# Substitutions in an antibody Fv against a bacterial Mrr domain protein

The starting design is an antibody Fv that rests its heavy-chain loops across the strands of its target, a bacterial restriction endonuclease type IV Mrr domain-containing protein.

Target sequence: MSQYRKGYLFEKKTHSGVNEIISKFPELKSYGIESRGSKGAADIVFGIYNKKNKRRTWLGIQCKRGYVSMPEKKREVSAAMKNYGMVMFYCTPSKEKKTILEFYPDLEGWIKDWVKSLS

Starting design: VH: QVQLVQSGAEVKKPGSSVKVSCKASGYTFTSYNISWVRQAPGQGLEYLGIILVGPNITNYNEKFKGRVTITADKSTSTAYMELSSLRSEDTAVYYCARLPFPPEPFFFSMDVWGQGTMVTVSS VL: DVVMTQSPLSLPVTLGQPASISCRSSQSLLKDSSFTALYWFQQRPGQSPRRLIYEVSNRASGVPDRFSGSGSGTDFTLKISRVEAEDVGVYYCMQADHLPPTFGQGTKLEIK

Backbone model:
């Protein structure tokens, strides 16, 4: 299987995994778009909307099957709102079990806090 | 009044490029997305691509791989679609359409359409 | 790509009578989502398309309540309870659950 095909399948898995996480929050609406033909900062972008308080934002997901250093992840995540107008996450396969997705920062925890926060 | 106004009709030769503009007014440009759709004479609608204006992220229909480029100029509230290596089968009316950013799952709901731009490709 | 197949392609209707347009997708549209990205557009002669129905069954602002949408999975329907002269035009379904978004081939509604 080519590296292109492996990357494509990982993006699809990541898309589904993010949808599963979002589905735990009934007050949210979302739709994800895979970034095709773009050289942008994210492989997948989700627009999310909280129906209760009308807040909305963009989530950017970088899908990485290989190693990305923690300093790089921290730098890109902390700058993403300024640079791209979105909240950034990295999605990687777990080192312990490659079928499990890991998010940096913790995606579900971030969403939980965001849903509870007031404007 | 929310409005999308497109550039005028163009006549092009095969192998050339066309760049169609779509000027938005009446709303916050960076809060909504813009897609491009075409309609060949007497035919149905075909999606070309989308730009997520806020994050500046694009997605293109693979059918047009390498030939379509979509951009946006936030300072003028204008989106652009450029189609290169034109063929006679690219003769169509090209539409820009605004997609609402949530409150609903309307990313492709195309709630406001431009008036269309006729592009004719003939030798 | 997901193929959207509309029927009928030509729909002559007597004023005041109901009309029904079918849209079938080549793949299920409920994949990986709690909502279905299925839309209906109207294109009156010489005009740009206009949104009628979003997310299967929700009417867009300004669309009369004689228009309704329904369906799930692979089978979707647009209904007009009482056709009026202003309803003449071509009707398109579109799916966006699977990228790229794809349209049906259109149904031309005309008054007989």
């Amino acid at each position: 299987m080519s590296q292109y095909r492996k990357g494509y399948l990982f993006e699809k898995k990541t898309h589904s995994g993010v949808n599963e996480i979002i589905s735990k929050f009934p007050e949210l609406k979302s739709y994800g778009i895979e970034s095709r033909g773009s050289k942008g900062a994210a492989d997948i972008v989700f627009g999310i909307y909280n129906k209760k308080n009308k807040r909305r934002t963009w989530l950017g997901i970088q899908c990485k099957r290989g190693y990305v250093s923690m300093p790089e992840k921290k730098r890109e995540v902390s700058a993403a709102m300024k640079n791209y107008g979105m909240v950034m996450f990295y999605c990687t396969p777990s080192k312990e079990k490659k079928t499990i997705l890991e998010f940096y920062p913790d995606l579900e925890g971030w969403i939980k806090d965001w849903v509870k926060s007031l404007s | 009044q929310v409005q999308l106004v497109q550039s005028g009709a163009e006549v092009k030769k095969p192998g050339s490029s066309v760049k169609v503009s779509c000027k938005a007014s009446g709303y916050t440009f960076t809060s909504y997305n813009i897609s491009w759709v075409r309609q060949a004479p007497g035919q149905g609608l075909e999606y070309l691509g989308i730009i997520l204006v806020g994050p500046n992220i694009t997605n293109y229909n693979e059918k047009f791989k390498g030939r379509v480029t979509i951009t946006a100029d936030k300072s003028t509230s204008t989106a652009y679609m450029e189609l290169s290596s034109l063929r006679s089968e690219d003769t169509a009316v090209y539409y820009c359409a605004r997609l609402p950013f949530p409150p609903e799952p309307f990313f492709f709901s195309m709630d406001v359409w431009g008036q269309g731009t006729m592009v004719t490709v003939s030798s | 790509d997901v193929v959207m197949t509309q029927s009928p392609l030509s729909l002559p209707v007597t004023l005041g009578q109901p009309a029904s347009i079918s849209c079938r997708s080549s793949q299920s549209l409920l994949k990986d989502s709690s909502f279905t990205a299925l839309y209906w557009f109207q294109q009156r002669p010489g005009q740009s398309p206009r949104r009628l129905i979003y997310e299967v069954s929700n009417r867009a602002s300004g669309v009369p309540d004689r228009f309704s949408g329904s369906g799930s999975g692979t089978d979707f329907t647009l209904k007009i309870s009482r056709v009026e002269a202003e309803d003449v035009g071509v009707y398109y379904c579109m799916q966006a659950d699977h990228l790229p978004p794809t349209f049906g081939q259109g149904t031309k509604l005309e008054i007989k």

Binder residues are marked VH or VL, and unmarked residues belong to the target. Numbering runs sequentially along each chain, without an antibody numbering scheme.

In CDR-H2, VH L52 lies against target I33, V45 and W58, while VH N59 hydrogen bonds to the backbone of E34. In CDR-H3, VH F101 covers G47, R56, T57 and W58, and VH F107 and VH F108 meet Y31.

Structures and outcomes alike are computed, so a prediction rather than an assay decides each verdict. Each candidate is made from and compared with the template, the best design so far, and replaces it only if predicted binding is stronger.

## 1. VH G54S and VH F107W

What happens with serine at VH 54 and tryptophan at VH 107?

Result: Predicted binding is about the same. The larger ring keeps target Y31 and also reaches S30, G47 and W58, while the serine only brushes Y84 and G85. The wider contact brings the pair no evident benefit.

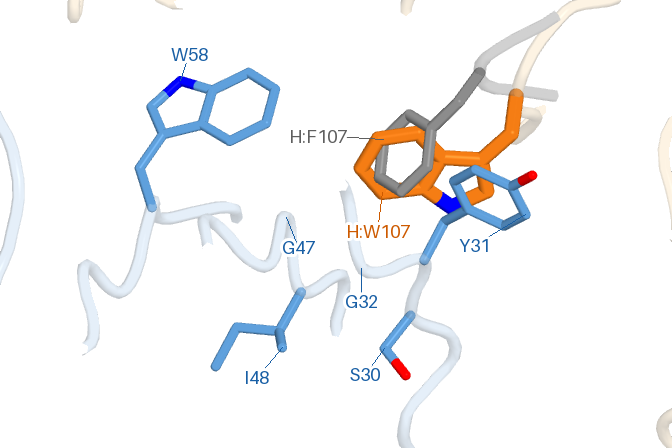
VH F107W near target S30, Y31, G47 and W58, with the old side chain gray, the new one orange and target residues blue. The close-ups each come from a single predicted structure, whose polar contacts are dashed; the description keeps to bonds found in a majority of the models.

## 2. VH N33Y and VH G54Y

How does the design respond to tyrosines at VH 33 and VH 54?

Result: The modelled interaction gets weaker. In the template, VH N33 rests on target W58 and VH G54 grazes Y84. The candidate cannot be placed reliably, so crowding by either large ring is only a possible explanation.

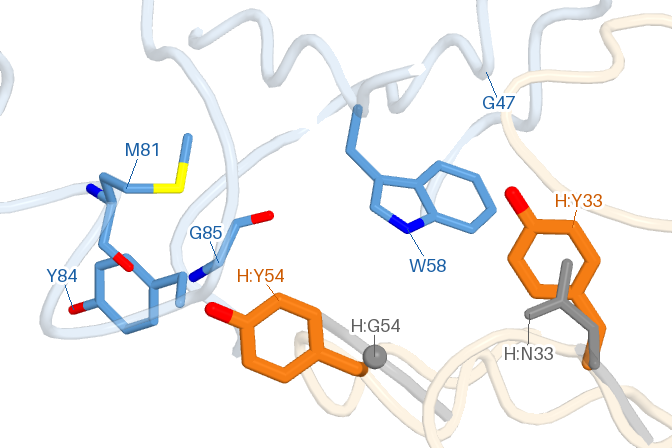
VH G54Y and VH N33Y laid onto the template's pose, near target W58, M81, Y84 and G85.

## 3. VH L52D

What does aspartate do in place of VH L52?

Result: Predicted binding is much weaker. The leucine sits against target I33, V45 and W58, and no dependable pose emerges with aspartate. Burying a charge on this hydrophobic patch would probably cost it its surrounding water without supplying a partner.

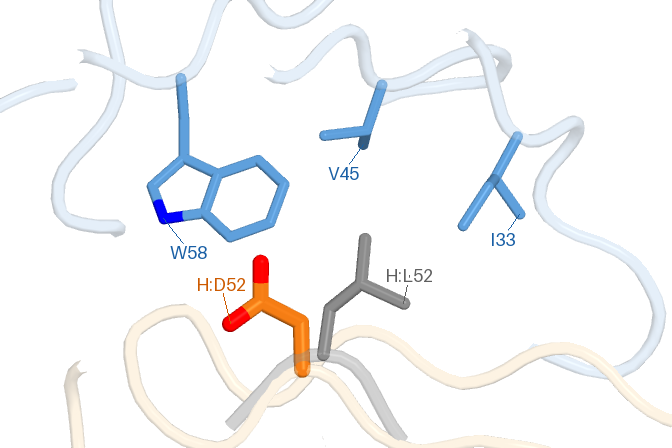
VH L52D laid onto the template's pose, beside target I33, V45 and W58.

## 4. VH P103E and VL A96G

What follows from glutamate at VH 103 and glycine at VL 96?

Result: The pair is predicted to be harmless, with no gain. The proline's contact with target Y49 gives way to a glancing one between glutamate and R56, and glycine loses the alanine's light touch on Y31. Neither original contact appears essential.

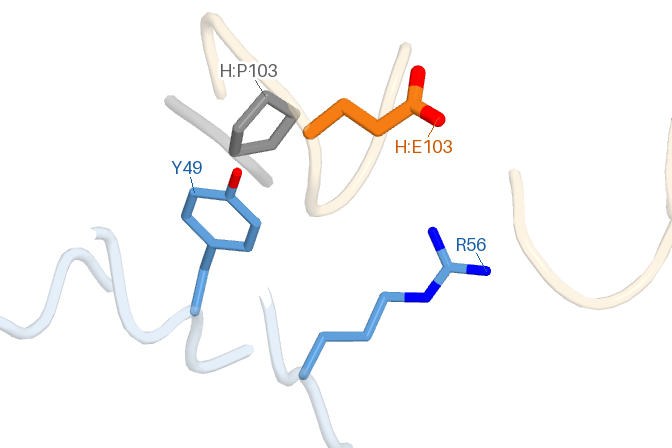
VH P103E with target Y49 and R56.

## 5. VL D32E and VL A96L

Do longer side chains at VL 32 and VL 96 change anything?

Result: The modelled interaction holds level. Leucine settles against target Y31, which alanine only grazes, yet the pair gains nothing. At VL 32, neither acidic side chain finds a lasting partner.

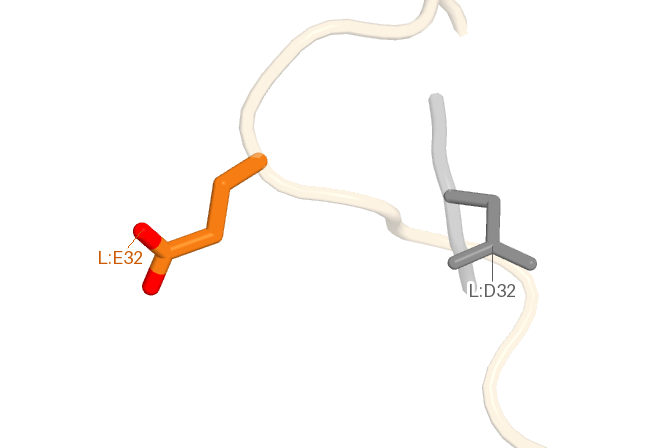
VL D32E, with the old binder laid onto the new pose and no target residue close enough to draw.

## 6. VH P103L and VH F107I

How does CDR-H3 fare with leucine at VH 103 and isoleucine at VH 107?

Result: Predicted binding hardly changes. The two positions give up their contacts with target Y49 and Y31, the pose shifts, and VH F101 leaves R56. Meanwhile target R36 gains a contact with VH Y60 and a salt bridge with VH E62, which may offset the losses.

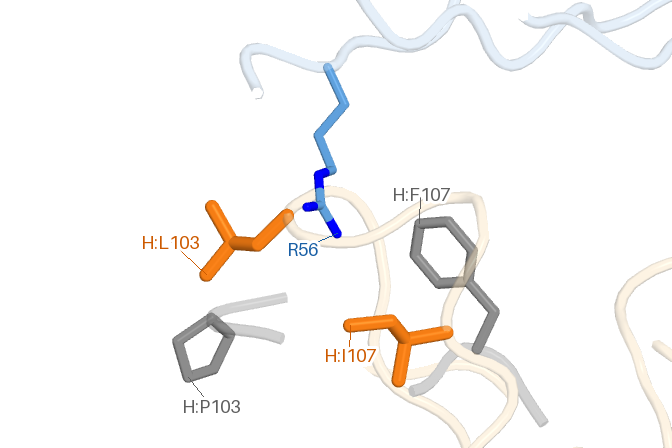
VH F107I and VH P103L near target R56, with the old binder laid onto the new pose.

## 7. VH P102V

What is the effect of valine in place of VH P102?

Result: This candidate is a comparable predicted binder. Proline skims target G47, Y49 and R56, and valine skims I48 and R56. One small hydrophobic residue seems to serve as well as the other at this loose contact.

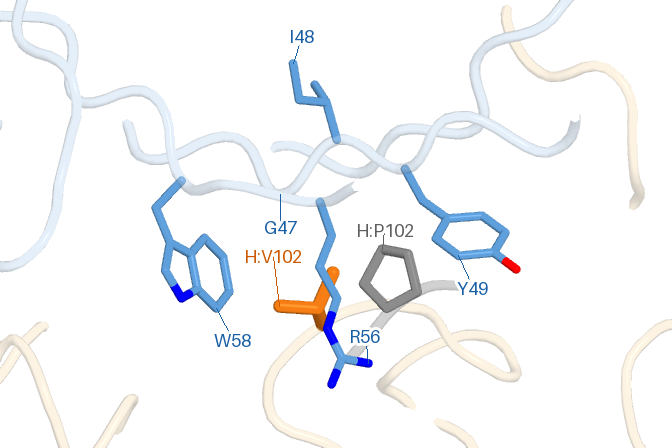
VH P102V among target G47, I48, Y49 and R56.

## 8. VH P105G

What happens when VH P105 becomes glycine?

Result: Predicted binding is stronger, and this candidate becomes the template. Proline rests on target K29, whereas glycine makes no lasting contact. Next door, VH F106 gains a contact with S30, although VH L52 loses I33. A more flexible backbone may let the loop seat its neighboring aromatic ring better.

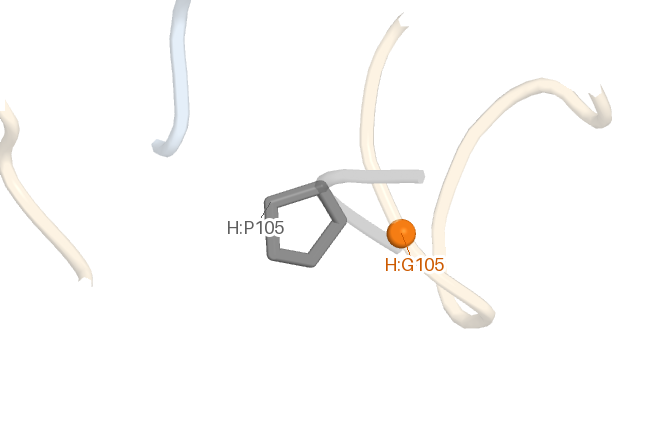
VH P105G, with the old binder laid onto the new pose and no target residue within drawing range.

## 9. VH N59R and VH P103Y

What do arginine at VH 59 and tyrosine at VH 103 do together?

Result: They make a far poorer predicted binder, whose pose is uncertain. In the template, VH N59 touches target I33 and hydrogen bonds to the E34 backbone, while VH P103 meets Y49. Earlier candidates tolerate changes at VH 103, so suspicion falls on the long arginine replacing a short polar contact, but the tyrosine cannot be excluded.

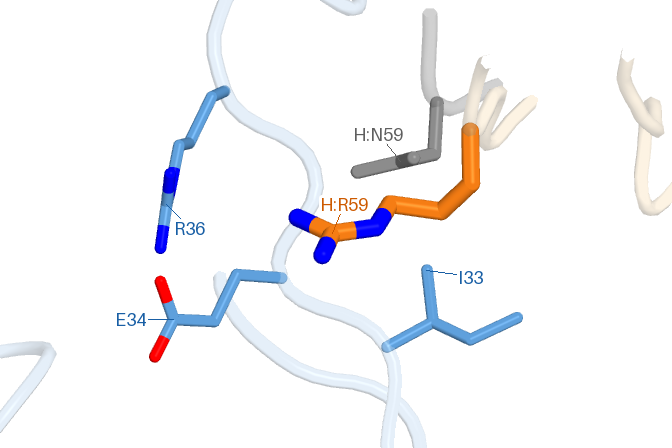
VH N59R beside target I33, E34 and R36.

## 10. VH T58Q and VH F106V

How do glutamine at VH 58 and valine at VH 106 compare with the template?

Result: The pair is predicted to weaken binding. VH 58 goes from grazing a target loop to forming a backbone-to-backbone hydrogen bond with R36. However, valine only brushes K29, where phenylalanine covers S30, Y31 and G47. Elsewhere VH L52 gains W58 and VH P102 loses Y49. Losing the ring plausibly outweighs the gains.

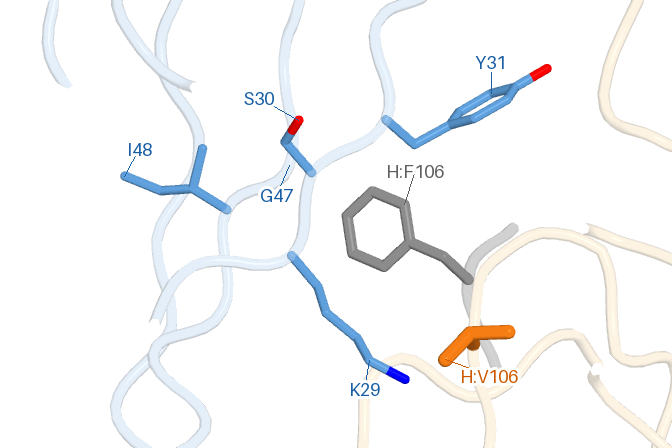
VH F106V with target K29, S30, Y31 and G47.

## 11. VH I57V and VL D32Y

What comes of valine at VH 57 with tyrosine at VL 32?

Result: The modelled interaction gets stronger, and both substitutions enter the template. Valine keeps target S35 and V45 while giving up G40, and VH L52 gains W58. Tyrosine lies against Y31, whereas aspartate only grazes N19. The new aromatic contact is a plausible cause, though neither substitution is tested alone.

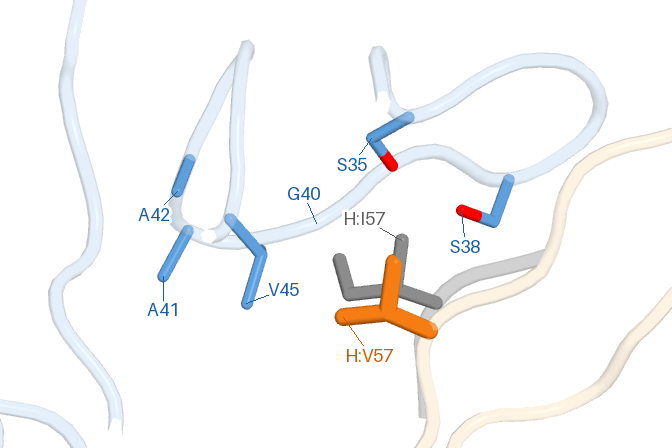
VH I57V near target S35, G40 and V45.

## 12. VH L52I and VL Y32I

What if VH 52 and VL 32 both become isoleucine?

Result: Predicted binding stays about level. VH I52 keeps target V45 and W58 and adds I33, and VH N33 gains W58. VL I32 rests on N19 instead of the tyrosine's partner, Y31. Both sites seem to accept another hydrophobic shape, although opposing effects could cancel.

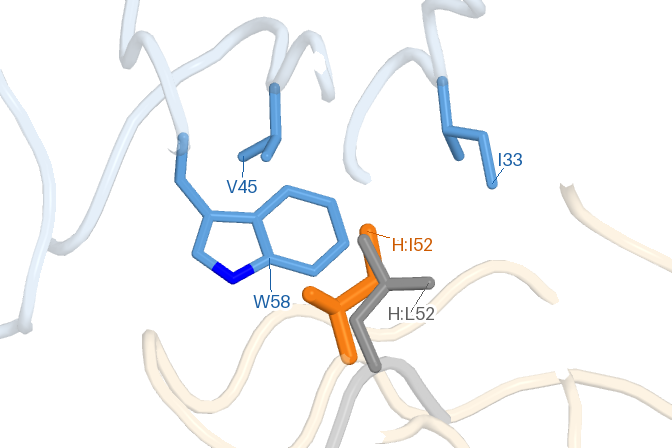
VH L52I against target I33, V45 and W58.

## 13. VH N33Q and VL F35P

How does the interface take glutamine at VH 33 and proline at VL 35?

Result: The combination is predicted to be harmful. Glutamine meets target W58 more fully than asparagine does, but proline loses the phenylalanine's contacts with K29 and Y31. VH F106 also leaves K29, and VL Y32 leaves Y31. Removing the ring, or constraining the loop with proline, may unsettle this whole group.

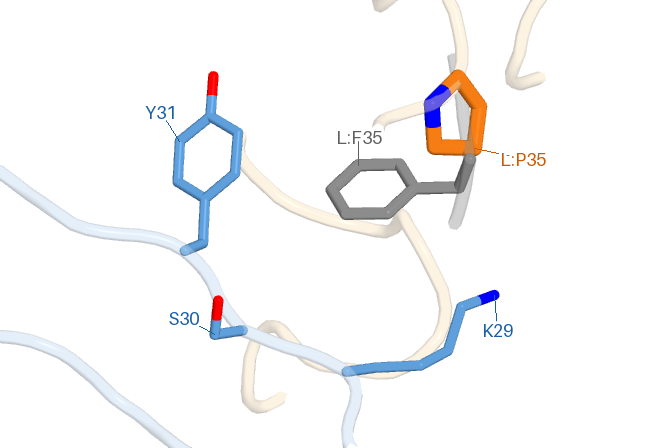
VL F35P with target K29, S30 and Y31.

## 14. VH S31D and VH P102G

What changes with aspartate at VH 31 and glycine at VH 102?

Result: Predicted binding is much stronger, and both substitutions are carried forward. Where serine barely reaches target R56, aspartate forms a salt bridge. Glycine loosens the proline's contact with Y49, but VH F106 takes up that residue, VH F101 gains a backbone hydrogen bond to R56, and VH N33 settles on W58. Charge pairing and loop freedom may both contribute, and their shares cannot be separated.

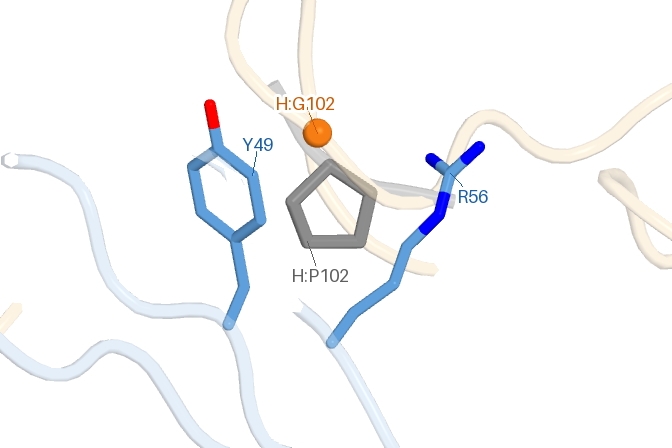
VH P102G near target Y49 and R56.

## 15. VH I50R

What does arginine do in place of VH I50?

Result: The modelled interaction gets far weaker. Both side chains touch target I33, but nearby VH V57 loses S35, VH N59 loses I33 and VH Y60 loses G37, while VL F35 gains Y31. A long, charged side chain at this hydrophobic spot probably disturbs the seating of CDR-H2.

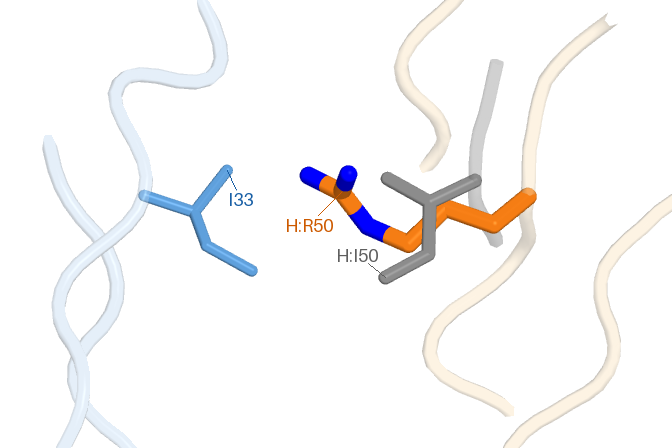
VH I50R beside target I33.

## 16. VH F108V

How does valine compare with phenylalanine at VH 108?

Result: The candidate is a poorer predicted binder. Phenylalanine spans target Y31 and I33, whereas valine reaches only Y31. VH F106 picks up G47 and I48, but this apparently does not make up for the shorter reach.

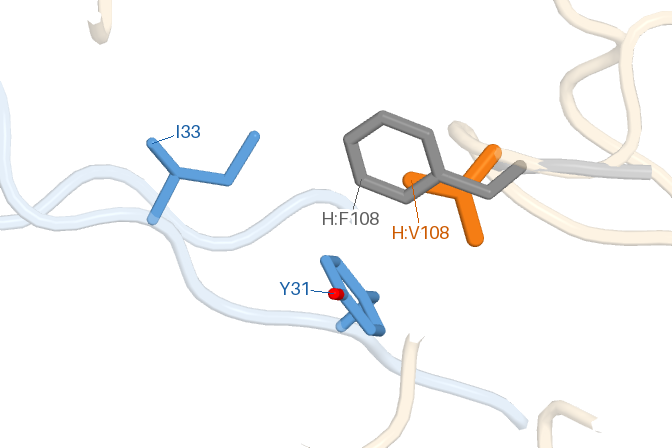
VH F108V with target Y31 and I33.

## 17. VH F107K and VL A96Y

What happens with lysine at VH 107 and tyrosine at VL 96?

Result: The pair is predicted to weaken binding greatly. In this template VH F107 touches target Y31, I33, G47 and W58, and lysine holds none of them. VH F101 loses I48 and its hydrogen bond to R56, and VH F106 loses K29. At VL 96, alanine's backbone hydrogen bonds to Y31, and tyrosine both bonds to and rests on that residue. The lysine is therefore the likelier cause, though it is not tested alone.

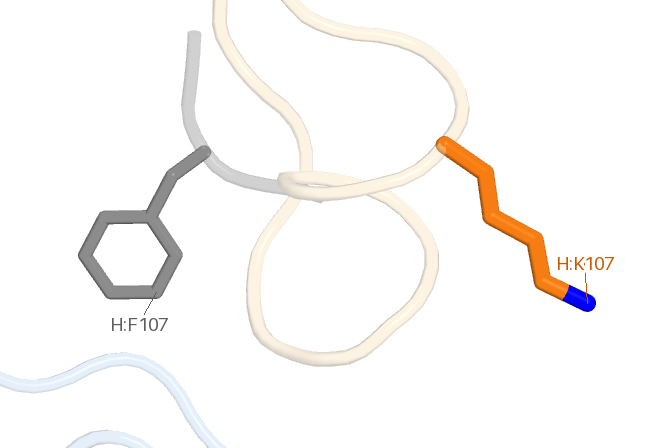
VH F107K, with the old binder laid onto the new pose and no target residue near enough to show.

## What does this target want from a binder?

The best design is candidate 14, a far better predicted binder than the start, with a confidently modelled interface. It carries VH S31D, VH I57V, VH P102G, VH P105G and VL D32Y.

Final design: VH: QVQLVQSGAEVKKPGSSVKVSCKASGYTFTDYNISWVRQAPGQGLEYLGIILVGPNVTNYNEKFKGRVTITADKSTSTAYMELSSLRSEDTAVYYCARLPFGPEGFFFSMDVWGQGTMVTVSS VL: DVVMTQSPLSLPVTLGQPASISCRSSQSLLKYSSFTALYWFQQRPGQSPRRLIYEVSNRASGVPDRFSGSGSGTDFTLKISRVEAEDVGVYYCMQADHLPPTFGQGTKLEIK

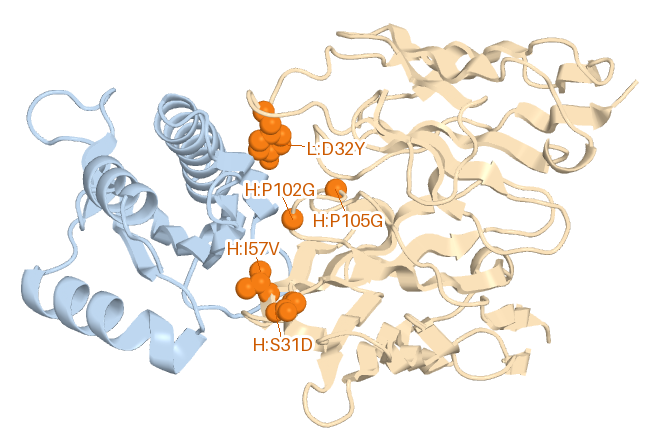
The whole final complex, with the target pale blue, the binder pale orange and side chains that differ from the start as orange spheres.

The predictions favor hydrophobic cover for target I33, V45 and W58, supplied by isoleucine at VH 50, leucine or isoleucine at VH 52, and valine at VH 57. They also favor aromatic rings at VH 101, 106, 107 and 108, across the strands bearing Y31 and G47. VH 107 accepts other hydrophobic residues in the starting design.

Around this core, the favored design pairs VH D31 with target R56, VH E62 with R36 and VL E55 with K29, and keeps the hydrogen bond from VH N59 to the E34 backbone. VL Y32 and VL F35 extend the aromatic cover toward Y31 and K29. Glycine is favored over proline at VH 105 and, alongside VH D31, at VH 102, perhaps because it lets the nearby rings settle.

The predictions argue against charge at VH 50 or VH 52 and against shrinking VH F108 to valine. Less certainly, because the evidence comes from pairs, they disfavor lysine at VH 107, arginine at VH 59, valine at VH 106, proline at VL 35, and tyrosines at VH 33 and VH 54 together.